# Designing a minibinder against an Allobacillus DUF1659 domain-containing protein

Target sequence: MASELKLDTQLQLLFETGIDQEGEVIIKRKNFNQVNTEADATALYTVANSLANLQAHPLHQIVRNNSYNIQN

Starting binder: DDEDDFDFEIPDGNINLVIILLIYFIYYNMGGSGKIARLMNKIYRKAKKKKKVSKKEVKKLIKLLKKEGADDNIIKLLKKIADKIEDDDDD

Structure prediction before any mutation:
């Protein structure tokens, strides 16, 4: 019987930083690794938005990525 | 596409607010115990009371977080904050 072990949580803040030659919005990101795997999503959202609002560029998206080891 | 390529800027006029928000970010993202939690609480209380947070306090927090293997982007943000703290006399 297989199981999952959560290895890491990565938080990504995606910012709209400009417009390219074709008129598309340029997205740049800031990654934070080794985030607490048990962190509450509401707390992450609140602090991520607060930090992002200090920047001159609008926040496009907040993404959380979890990595798992699938083991037996 | 998944590159870490956005450069955070630290505003000059609200360093205590930036410190407060970053402390919250570290606390909820990394957890904290022992010395790290106590130092973060000390720094947080000073910033919230509009007292000057010393560069040495921030550098001490950086050193402790590096020992715990904190994310490089968090360390970089703290270093930028430490560089923004000016003319802080030691007691």

All structures and binding effects described here are predicted by computation, and none has been measured.

## The binder's N-terminal loop and the target's strands

With F6Y and M30K applied to the starting binder, binding is predicted to improve, and this mutant becomes the parent sequence. Binder F6 lies against target F15, T17, K28, R29, Q55 and H57. Tyrosine keeps that seat and adds a hydrogen bond to H57, plausibly because its hydroxyl suits the polar rim. Binder M30 only grazes the target and its replacement makes no lasting contact, though neither change is tested alone.

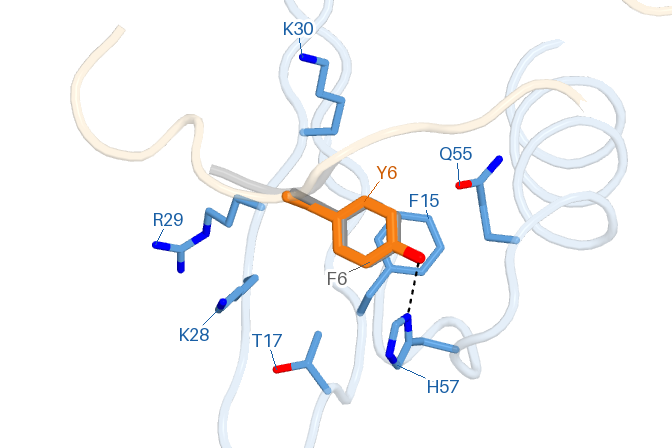
F6Y beside target F15, R29, Q55 and H57, with the old side chain gray, the new one orange and target residues blue. In every panel, a dashed line is a polar contact in that particular model; only those that persist from model to model count as bonds in the text.

The mutant carrying F8I and I74V is predicted to outperform the parent sequence and replaces it. In the loop, I8 keeps target F15, K30 and Q55 but gives up F32 and L51, while V74 in helix 4 draws back from target F32. Binder D71 regains a hydrogen bond to target N33, but the contacts do not clearly explain the gain.

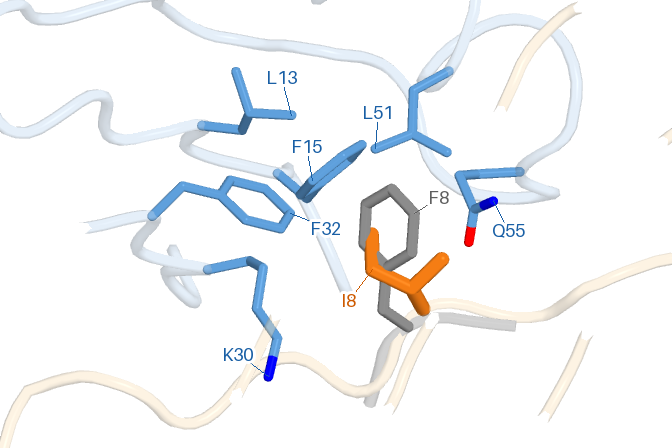
F8I among target F15, K30, F32, L51 and Q55.

In the D5E and I26T mutant, the modelled hold on the target is far weaker. Binder D5 hydrogen-bonds to the backbone of target R29, whereas the longer E5 forms a salt bridge with target K30 instead. In helix 1, T26 loses the contacts I26 makes with target V35, N36, L44 and V47, and the pose shifts. Either loss could be responsible.

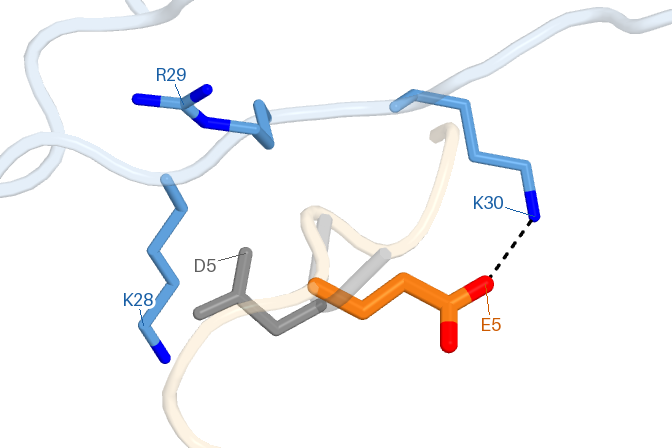
D5E beside target K28, R29 and K30.

## Helix 1 and the loop that follows it

Predicted binding after E9V, V18L and N29M is worse than that of the parent sequence. Binder V9 keeps the backbone hydrogen bond to target Q55, L18 meets target L54 instead of S50, and M29 reaches target F32 and V35, where asparagine only brushes N36. Binder D71 loses a hydrogen bond to target Q34, but no clear cause stands out.

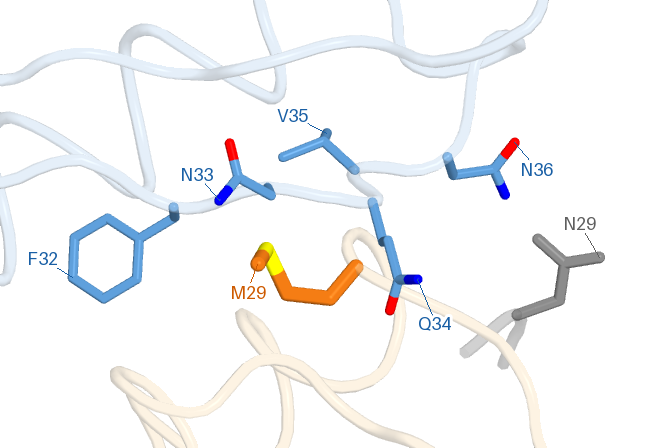
N29M near target F32, V35 and N36, with the old binder overlaid on the new pose.

Relative to the parent sequence, Y28L with N29M strengthens the predicted association, and both changes are kept. Binder Y28 scarcely reaches target N36. In the shifted pose, L28 makes a backbone hydrogen bond with N36 and nestles against target A43, L44 and V47, a nonpolar patch that seems to suit leucine. Binder M29 rests against target Q34 and V35. Since N29M also appears in the previous mutant, its company evidently matters.

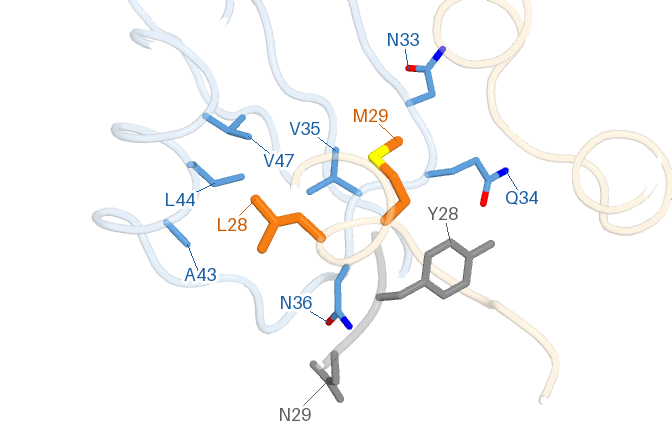
Y28L and N29M near target V35, N36, A43, L44 and V47, with the old binder overlaid on the new pose.

The mutant with F25W and K30R is a predicted regression from the parent sequence. Binder W25 keeps phenylalanine's contacts with target L11, F32 and V47 and adds L51. Binder K30, by now bonded to target L7, D8 and Q34, loses all of these as arginine. That loss may be the cost, or tryptophan may be too bulky.

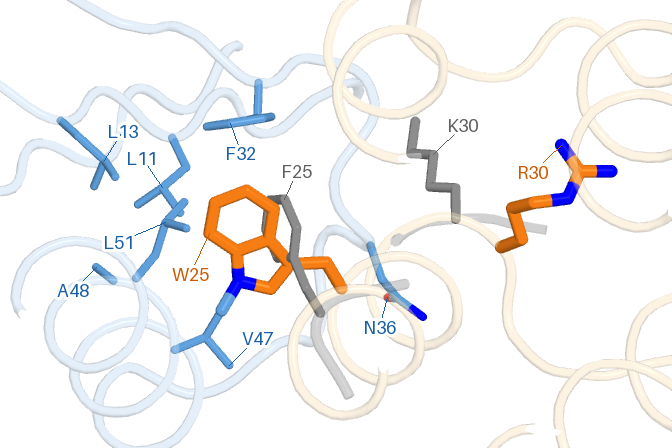
F25W and K30R, with target L11, F32, N36, V47 and L51.

With F25L and D88N applied, computed binding is enhanced, giving a new parent sequence. Binder L25 keeps target F32 and V47 but releases L11, and position 88 stays off the interface. Binder N14 and L17 now reach target L54, and E9 bonds to the backbone of target A56. A smaller side chain at 25 may let helix 1 settle differently.

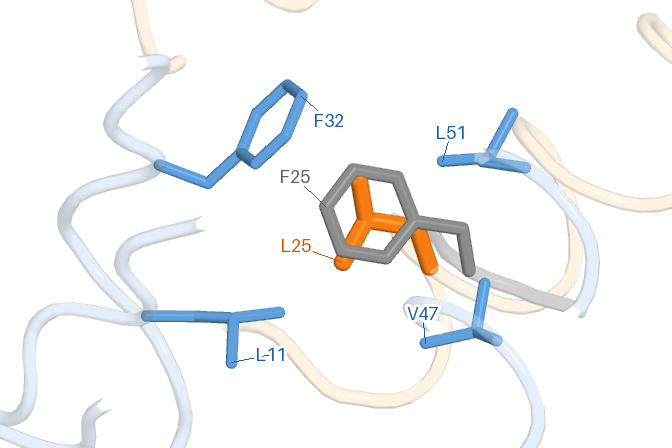
F25L among target L11, F32, V47 and L51.

## Contacts around target N31, L54 and A43

The E3N and L17K mutant is predicted to perform much like the parent sequence, which stays in place. Binder N3 keeps the hydrogen bond to target N31, as expected for a bond made through the backbone. Binder K17 loses leucine's contact with target L54, suggesting that this contact is dispensable or compensated elsewhere.

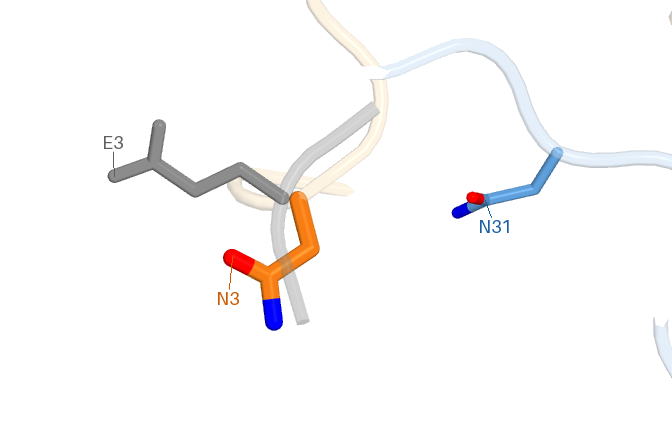
E3N beside target N31.

In the L28F and V74A mutant, the predicted hold is much weaker. Binder F28 keeps the backbone bond with target N36 but trades L44 for A39, and A74 hardly reaches target F32, which valine contacts in the parent sequence. A ring may fit position 28 poorly, as the earlier tyrosine also suggests, or alanine may be too small at 74.

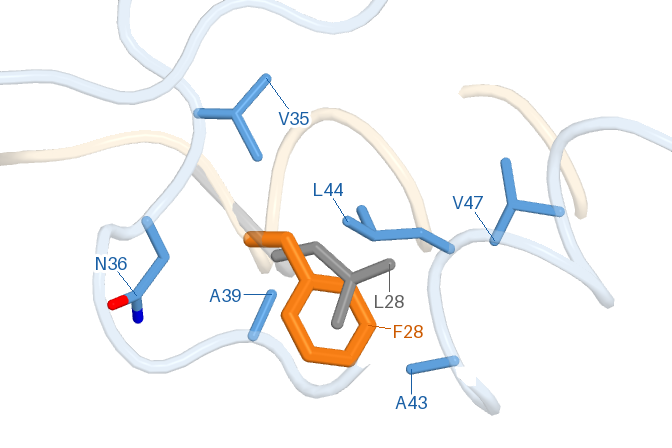
L28F near target N36, A39, A43 and L44.

Computed binding after Y6F and L17M is far worse than that of the parent sequence. Binder F6 loses tyrosine's hydrogen bonds to target Q55 and H57 and its backbone pairing with R29, moving toward target L51. Binder D4 loses its salt bridge with target K30, and M17 leaves target L54. Because L17K gives up that same contact without evident cost, the missing hydroxyl is the likelier cause.

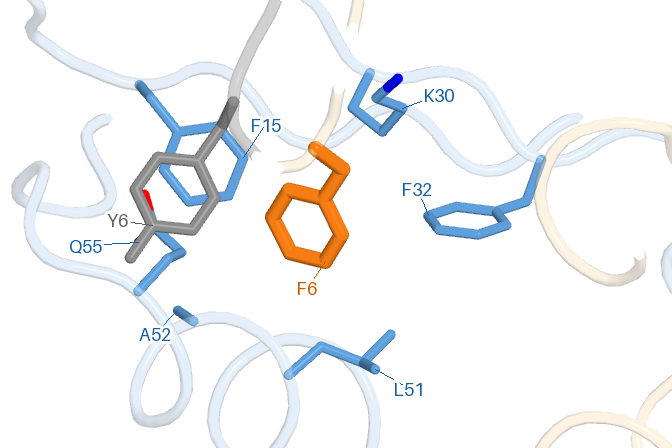
Y6F near target F15, K30, L51 and Q55, with the old binder overlaid on the new pose.

Together, D1S, E3N and Y27R strengthen the predicted association, and all are carried forward. Binder positions 1 and 27 have no lasting target contact before or after, and N3 now only skims target R29 and N31. Binder D4 gains a hydrogen bond to the backbone of target N31, but it also does so in the E3N and L17K mutant, so the contacts leave this gain unexplained.

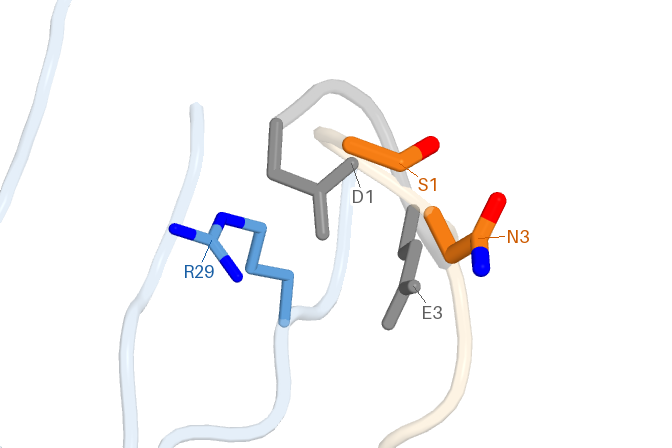
D1S and E3N with target R29.

## Polar contacts along target K28 to N31

The mutant with D4T, E9P and K30L is a large predicted regression. Binder T4 lacks aspartate's salt bridge with target K30 and pairs with the backbone of target R29, which binder D5 releases, suggesting that the loop slips along the strand. Binder P9 touches target Q55 without the former hydrogen bond, and L30 loses lysine's bonds to target L7 and Q34. The blame cannot be divided among these changes.

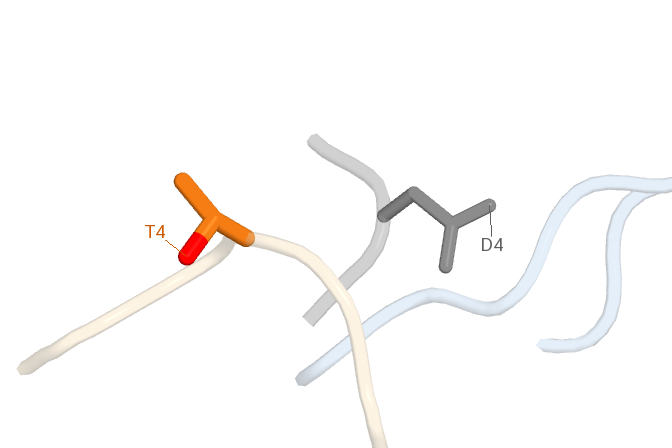
D4T, with the old binder overlaid on the new pose and no target residue close enough to draw.

With D5N and E9H applied, predicted binding is reduced. Binder N5 loses aspartate's contact with target K28 and its hydrogen bonds to R29, while H9 loses the backbone bond to target Q55. Taken with D5E, this hints that position 5 needs both aspartate's charge and its short reach beside these basic residues.

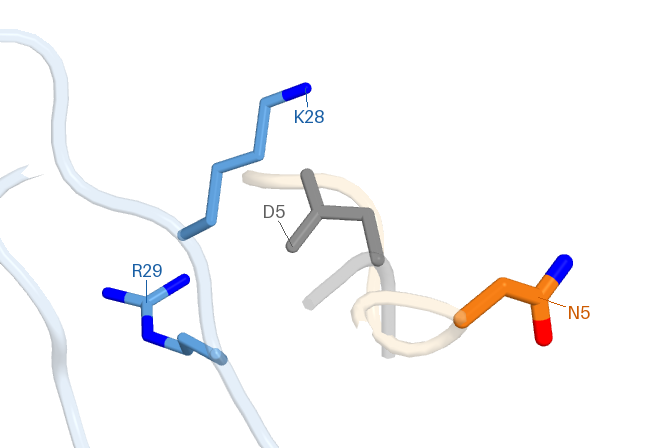
D5N beside target K28 and R29.

The Y6F, M29D and N73D mutant is predicted to fall far below the parent sequence. No reliable pose emerges, so new contacts cannot be read. The changes remove the hydroxyl that bonds to target Q55 and H57, and put negative charges where binder M29 and N73 lie against target F32. Each could plausibly hurt.

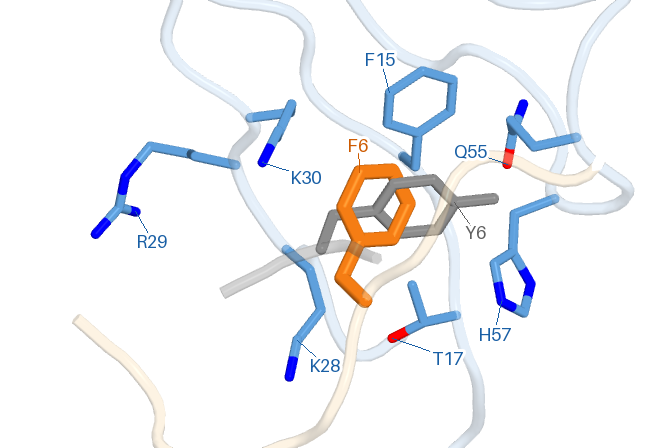
Y6F with target F15, T17, R29, Q55 and H57.

## The middle of helix 1

In the V18L and I19L mutant, the modelled hold is essentially unchanged, so the parent sequence stays. Binder L18 makes fuller contact with target L54 than valine does, and position 19 remains off the interface. Extra packing here appears to add little.

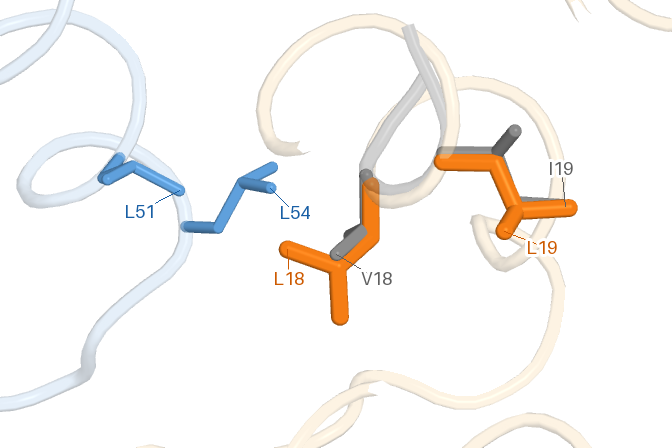
V18L and I19L near target L51 and L54.

Predicted binding after L21A and N41K is on par with that of the parent sequence, and neither is kept. Binder A21 still meets target S50 and L51, as leucine does, while position 41 in helix 2 makes no lasting target contact.

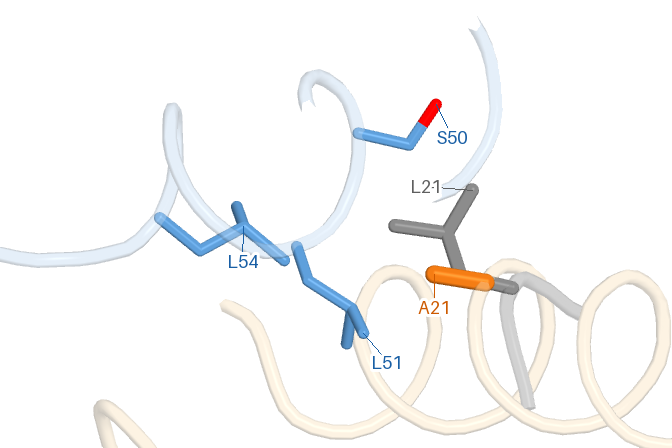
L21A beside target S50, L51 and L54.

Pairing L21A with I23V also leaves the predicted association about the same. Binder A21 again keeps target S50 and L51, and position 23 stays clear of the target. Both mutants suggest that a small side chain suffices at 21.

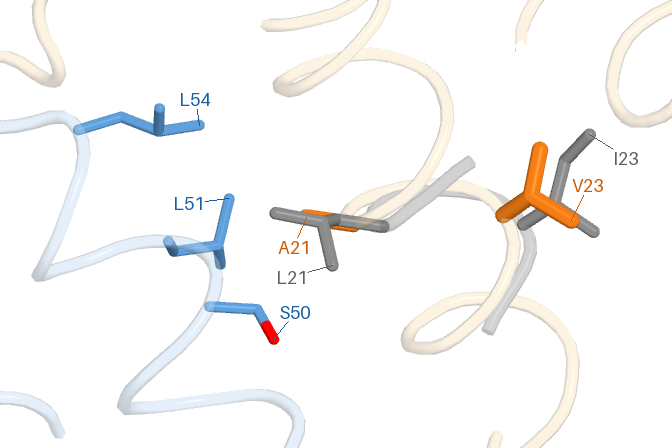
L21A and I23V near target S50, L51 and L54.

## The whole interface

The best design overall is the parent sequence established by D1S, E3N and Y27R. It also carries F6Y, F8I, F25L, Y28L, N29M, M30K, I74V and D88N, and is predicted to bind far better than the start, with a confidently modelled interface.

Final binder: SDNDDYDIEIPDGNINLVIILLIYLIRLMKGGSGKIARLMNKIYRKAKKKKKVSKKEVKKLIKLLKKEGADDNVIKLLKKIADKIEDNDDD

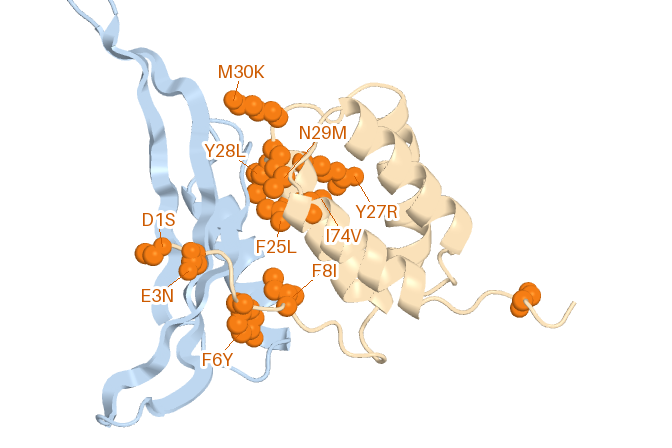
The final complex, with the target pale blue, the binder pale orange and side chains that differ from the start as orange spheres.

The predictions favor a binder loop that runs along target K28 to N31, with aspartates at binder positions 4 and 5 and a tyrosine at 6 bonding to target Q55 and H57. They favor moderately sized aliphatic side chains nearby: binder I8 and L25 at target F32, L28 at target A43 and L44, and M29 at target V35. Binder K30 supplies hydrogen bonds to target L7 and Q34, while D71, N73, V74 and L77 gather around target F32. Binder positions 17, 18 and 21 appear more forgiving.

Because changes are tested in groups, the cautions are inferences. The predictions disfavor removing the hydroxyl at binder position 6, replacing D4, D5, E9 or K30, placing aromatic rings at 25 or 28, making I26 polar, shrinking 74 to alanine, and adding negative charge beside target F32.